Designing a nanobody against a mycobacterial glyoxalase

The target, glyoxalase from Mycobacterium sp. Root135: MTDQLITSIQCVAVPVADQDRTKALFEEIGFTTTMDTELQPGFRWIELAAPAGHASIVEVLTGQELPTGVDTGIRLLTRDPRPATRDARAALAAKGLDVGEHLGWESVPLMFSFRDFDGNRLYVSQHG

The starting nanobody, numbered sequentially along the chain like the target: EVQLVESGGGLVEAGGSLRLSCVASGLTGIIEIMAWFRQVPGQEREFVSHIMVFSGSTYYADSVKGRFTISRDNAKNAMYLQMNELKPDDTAVYYCAAIILDPRAESNDVFKAFWGQGTQVTVSS

Here is the predicted structure of the unmutated complex.
């Protein structure tokens, strides 16, 4: 049988206009900066790791090849309890971000979407 | 238009089994969760079971754990509830429900809930 060729996703990119602002947002919602380095003049590499995950987010400054305001498809997971998902939504809303209504029935995981400071859509789901 | 259609309900003696089906059609988005709820007239709807489409994880209310099994056939957009060791207290109208993501929605209210019309399950003693 064919061996598994790809084993994981290392990182995904989020296009941003202000790398410091989005870095602070992700740090507040649980990410840890694992790299923040100017690799070449005008090229700053910021890598943010979730505490329980293997995949990282890399911030890409706009004006390269990625427009902002995109649906990234990135799905973030909160901890298992429903209050953790409600707390995450409240924290994002407190930053003035465009946050969707959370949808969930009693005993069914909560989920919602939001737009970051650059209008990029991300998704949040209760760990299930 | 999204429709959820339940089938497989009926009358069964205590200790018996039934298998409910729910088929989704008219999808305009991505099914995130499929669930079963039940309702006795005059009472609020009660959660029975759900399945997370992405992970395949299943969850059960304590009252049915060990007796009911939820499963899904991704190719047919169908969900099933195998109900074993049925008790008179399981008598209810069973509803299929789904949370569906509309990825083209302009607002951030991208998740919508849909419900079937229900199928009656009656367990005689």

All structures and outcomes here were computed, and no affinity was measured.

The first design put alanine in place of the binder's Ser57, which grazed target Gly128, and histidine in place of Ser107, whose backbone hydrogen-bonded to target Arg121. The computed result was weaker binding. Ala57 made no lasting contact, and binder residues 105 to 107 lost their backbone bonds to Arg121. Pro103 gained one, but a disturbed CDR3 loop may explain the decline.

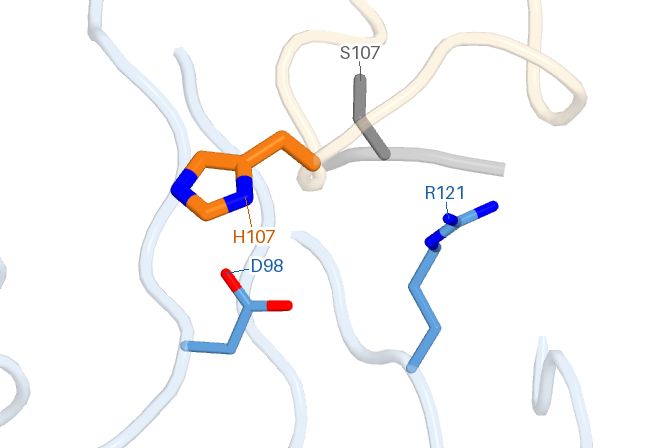
Histidine (orange) in place of binder Ser107 (gray), with target Asp98 and Arg121 (blue). Only one of the repeated predictions is pictured each time, with dashes for its possible hydrogen bonds; some don't hold up in repeat predictions, and the text doesn't count them.

Next came glutamine in place of Tyr59, a CDR2 residue that lay against target Gly128 and hydrogen-bonded to its backbone. This mutation left predicted binding about as it was. Gln59 only brushed target Ser107, suggesting that the tyrosine's contacts were dispensable.

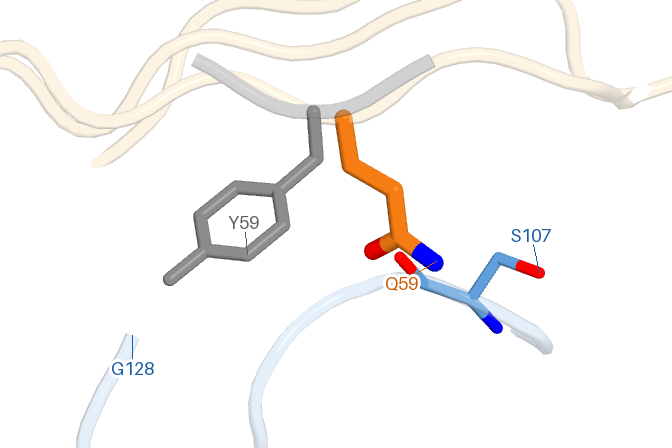
Glutamine in place of binder Tyr59, with target Ser107 and Gly128.

Arginine was tried in place of CDR3's Asn108, which hydrogen-bonded to target Asp98, Ser113 and Arg121 and touched Phe114. Relative to the parent sequence, it reduced predicted binding. No reliable pose emerged; a long, positive side chain may fit poorly beside Arg121.

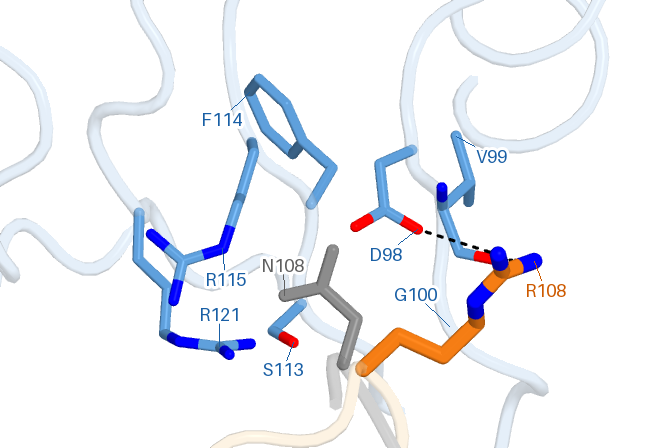
Arginine in place of binder Asn108, with target Asp98, Ser113 and Arg121.

Serine in place of that same Asn108 was paired with asparagine in place of Met52, which rested on target Pro109. The modelled interface was plausibly more stable, and this became the parent sequence. Ser108 kept bonds to target Asp98 and Ser113, binder Val110 gained contact with Ser113, and Asn52 grazed target Gly128. A smaller residue 108 may have let the loop settle, though either mutation could be responsible.

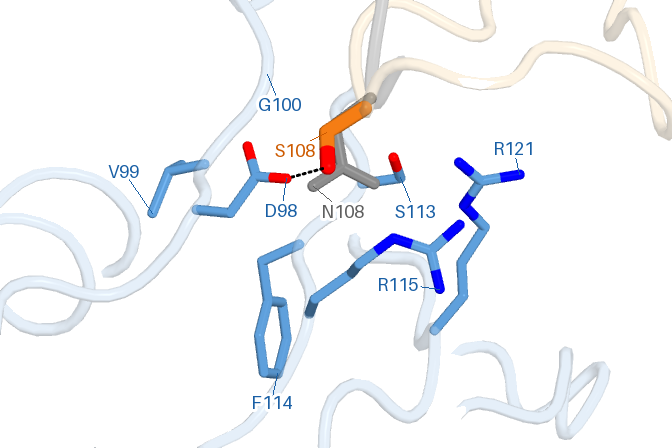
Serine in place of binder Asn108, with target Asp98, Ser113 and Arg121.

Phenylalanine in place of Ile99 came with leucine in place of Ala113, two CDR3 residues that lay against target Leu103 and Trp105. Recognition of the target was predicted to deteriorate. Phe99 and the binder's Ala97 lost Trp105, while Leu113 lost Leu103. The added bulk probably crowded this hydrophobic patch.

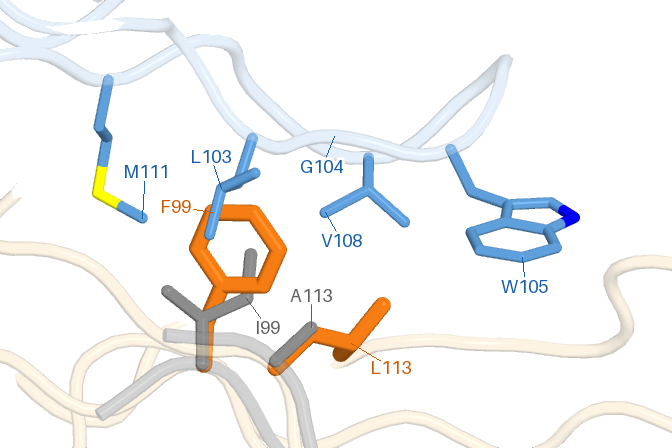
Phenylalanine and leucine in place of binder Ile99 and Ala113, with target Leu103 and Trp105.

Phenylalanine was then put in place of CDR3's Leu101, which touched target Tyr123. Set against the parent sequence, its predicted binding was far inferior. Phe101 still met Tyr123, and binder Val110 lost target Ser113. The ring may have been too large, but the contacts hardly explained so steep a fall.

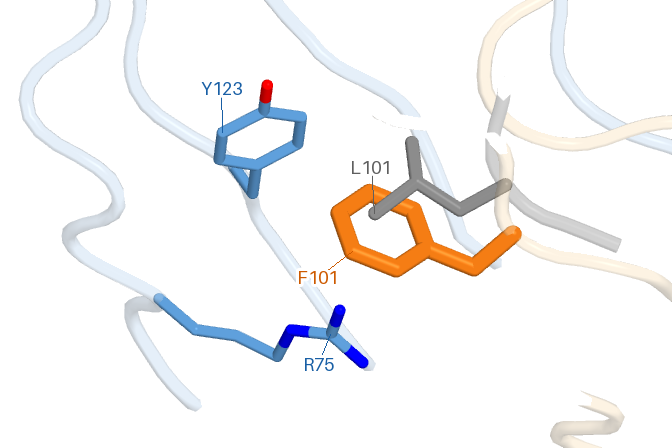
Phenylalanine in place of binder Leu101, with target Arg75 and Tyr123.

In CDR1, arginines went in place of Ile30, which had no lasting target contact, and Ile33, which touched target Val108 and Pro109. Computed binding was essentially unaltered. Arg30 stayed unengaged, while Arg33 kept Val108, met target Met111 and, like binder Asn52, bonded to the backbone of target Gly128. Arginine's long hydrocarbon stem perhaps stood in for isoleucine.

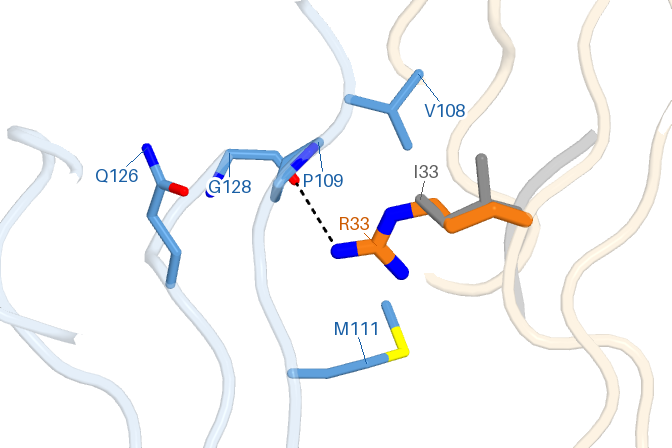
Arginine in place of binder Ile33, with target Val108, Pro109, Met111 and Gly128.

Another design combined glycine in place of Ala35, which skimmed target Trp105, with leucine in place of Phe111, which nestled among target Leu103, Met111, Phe112 and Tyr123. These mutations weakened predicted binding. Leu111 lost Phe112 and Tyr123, and binder Phe47 lost target Ser107 and Val108. Leucine may have underfilled the site, although the glycine could also have contributed.

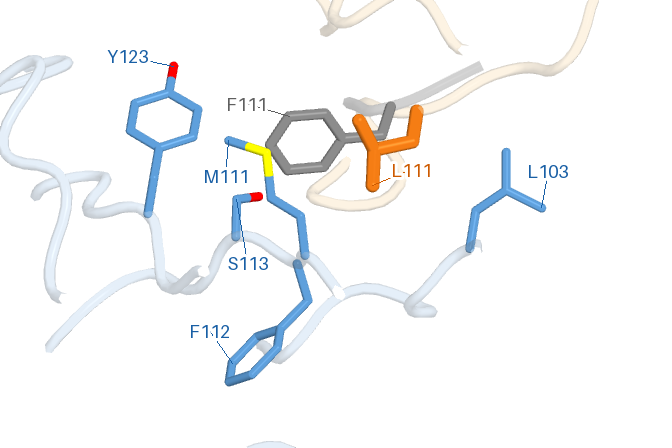
Leucine in place of binder Phe111, with target Leu103, Met111, Phe112 and Tyr123.

Methionine in place of Ile99, the neighbor of target Leu103 and Trp105, accompanied leucine in place of Asp109, which hydrogen-bonded to the backbone of target Glu101. The variant greatly reduced predicted binding. It could not be placed with confidence, so blaming the loss of aspartate's hydrogen bond was only a guess.

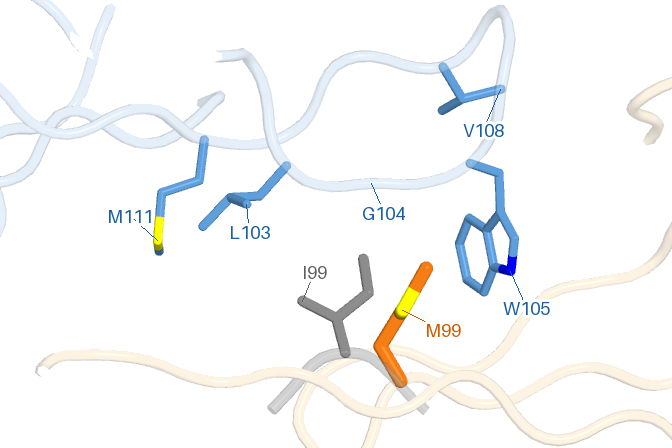
Methionine in place of binder Ile99, with target Leu103, Trp105 and Met111.

Glycine was tried in place of the binder's Ala113, which pressed on target Leu103 and Trp105. The predicted interface was plausibly more stable, and the mutation joined the parent sequence. Gly113 made only glancing contact, but framework residues Phe37 and Phe47 gained target Val108 and Glu106, respectively. Removing the methyl group may have let this target loop sit closer to the framework.

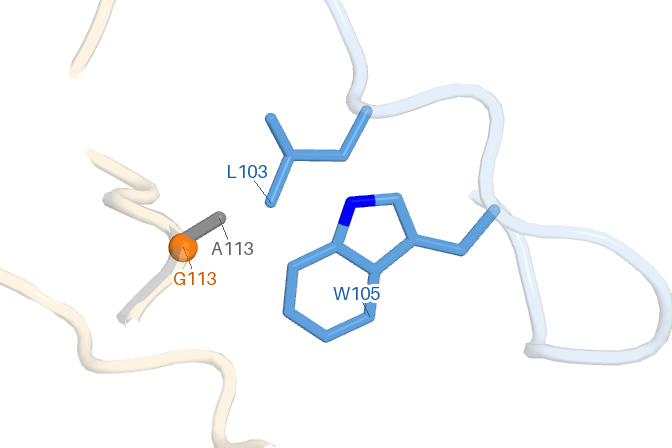
Glycine in place of binder Ala113, with target Leu103 and Trp105.

Arginine in place of Ile33, now touching target Val108, Pro109 and Met111, returned on its own. Recognition was expected to continue much as before. Arg33 again gave up Pro109 and bonded to the backbone of target Gly128, apparently an even trade.

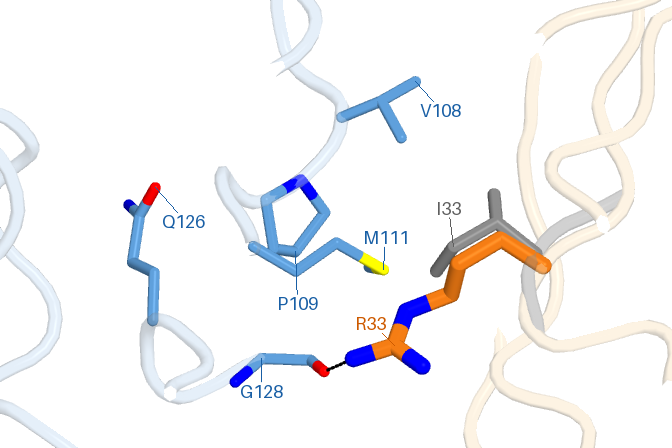
Arginine in place of binder Ile33, with target Val108, Pro109, Met111 and Gly128.

Tyrosine in place of the same Ile33 was combined with phenylalanine in place of Asp109, the partner of target Glu101. Compared with the parent sequence, modelled binding was far inferior. No dependable pose was found. Replacing Asp109 was again a suspect, but the tyrosine could not be excluded.

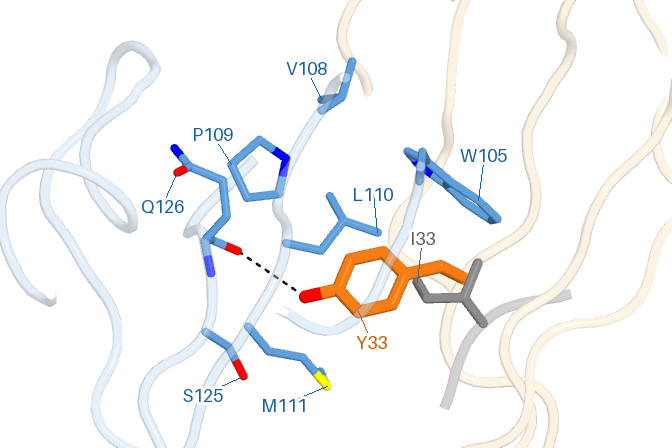
Tyrosine in place of binder Ile33, with target Trp105, Val108, Pro109 and Met111.

Phenylalanine went in place of Ser108, which bonded to target Asp98 and Ser113, and threonine in place of Asp109, beside target Glu101. The computation gave much weaker binding. Both residues lost their hydrogen bonds, as did binder Ala105 with target Arg121. This stretch seemed to need short, polar side chains of the right shape.

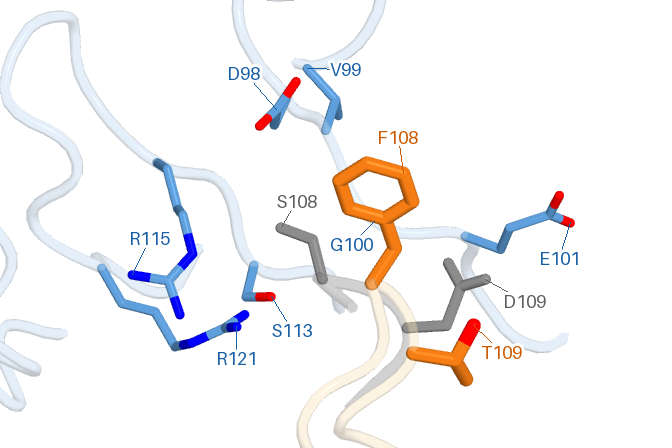
Phenylalanine and threonine in place of binder Ser108 and Asp109, with target Asp98, Glu101 and Ser113.

Tyrosine in place of CDR2's His50, which touched target Pro109 and bonded to the backbone of target Ser107, came with leucine in place of Lys112, which grazed target Leu103. The pair strengthened predicted binding and entered the parent sequence. Tyr50 covered target Val108 and Pro109, binder Asn52 bonded to target Gly128, and Leu112 remained peripheral. The larger ring may have suited these nonpolar residues, though its effect was not isolated.

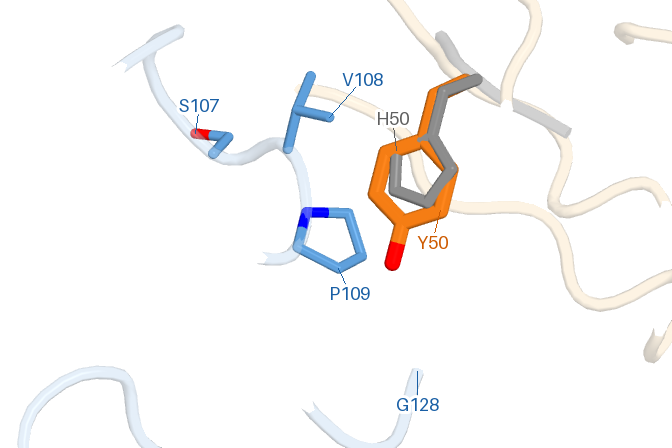
Tyrosine in place of binder His50, with target Ser107, Val108 and Pro109.

Histidine was restored in place of Tyr50, over target Val108 and Pro109, with serine in place of Gly113, near target Leu103 and Trp105. This sharply reduced predicted binding. His50 regained its bond to target Ser107 and the new serine pressed on Leu103 and Trp105, but binder Phe47 lost target Glu106 and Asn52 lost its bond to Gly128. A side chain at 113 may again have held the target loop away, with the reversal at 50 possibly adding to the cost.

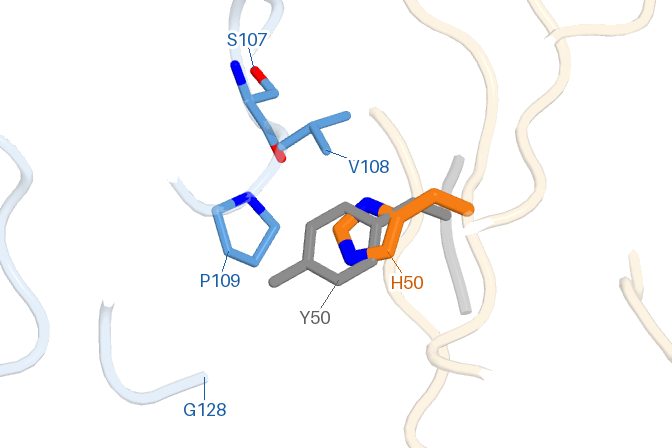
Histidine in place of binder Tyr50, with target Ser107, Val108 and Pro109.

Threonine in place of Tyr59, which lay on target Gly128, was joined by isoleucine in place of Leu101, against target Tyr123. The modelled interface was plausibly less stable. Thr59 lost contact, Ile101 only skimmed target Arg75 and Tyr123, and binder Ile33 lost target Pro109 and Met111. Since position 59 had tolerated glutamine, leucine's shape at 101 seemed the likelier loss.

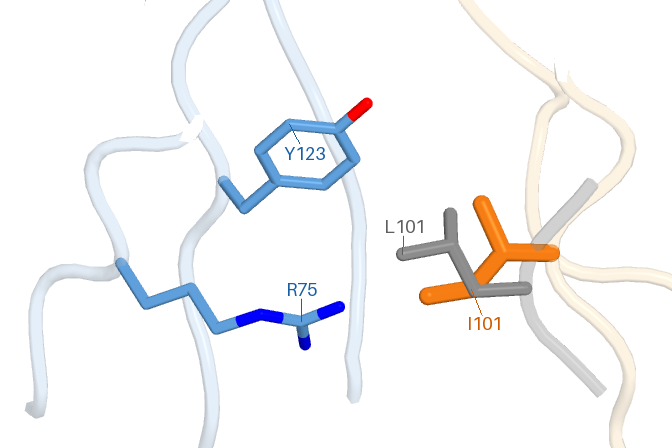
Isoleucine in place of binder Leu101, with target Arg75 and Tyr123.

Tryptophan went in place of Ala105 and tyrosine in place of Ser107, both binder residues whose backbones bonded to target Arg121. Recognition was predicted to deteriorate. Tyr107 kept its bond, but the backbone of Trp105 switched to target Arg115, and binder Val110 lost target Ser113. The large rings probably displaced the loop.

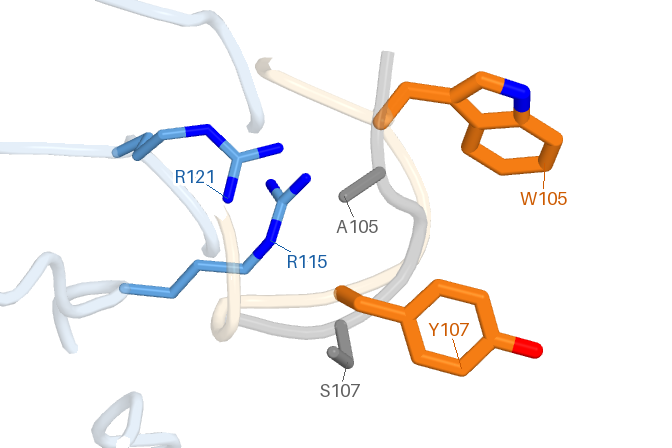
Tryptophan and tyrosine in place of binder Ala105 and Ser107, with target Arg115 and Arg121 and the old binder overlaid on the new pose.

The best design carried Tyr50, Asn52, Ser108, Leu112 and Gly113. Its interface was modelled with confidence, and its predicted binding far exceeded that of the start.

Its sequence: EVQLVESGGGLVEAGGSLRLSCVASGLTGIIEIMAWFRQVPGQEREFVSYINVFSGSTYYADSVKGRFTISRDNAKNAMYLQMNELKPDDTAVYYCAAIILDPRAESSDVFLGFWGQGTQVTVSS

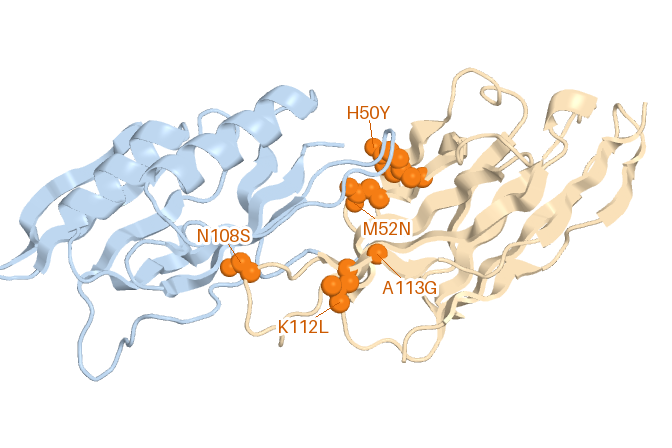
The whole final complex, with the target pale blue, the binder pale orange and side chains that differ from the start as orange spheres.

The predictions favored a binder whose CDR3 carried much of the interface. That meant small Ala105 and Ser107 offering their backbones to target Arg121, and short, polar Ser108 and Asp109 meeting target Asp98, Ser113 and Glu101. It also meant leucine at 101 and phenylalanine at 111 against target Tyr123, and isoleucine at 99 with glycine at 113 beside target Leu103 and Trp105. Outside CDR3, aromatic Phe37, Phe47 and Tyr50 covered the target's loop from Trp105 to Pro109, and Glu32, never varied, formed a salt bridge with target Arg75. Positions 33 and 59 tolerated some change. The predictions argued against enlarging CDR3's contact residues or replacing Asp109, although much of that evidence came from paired mutations.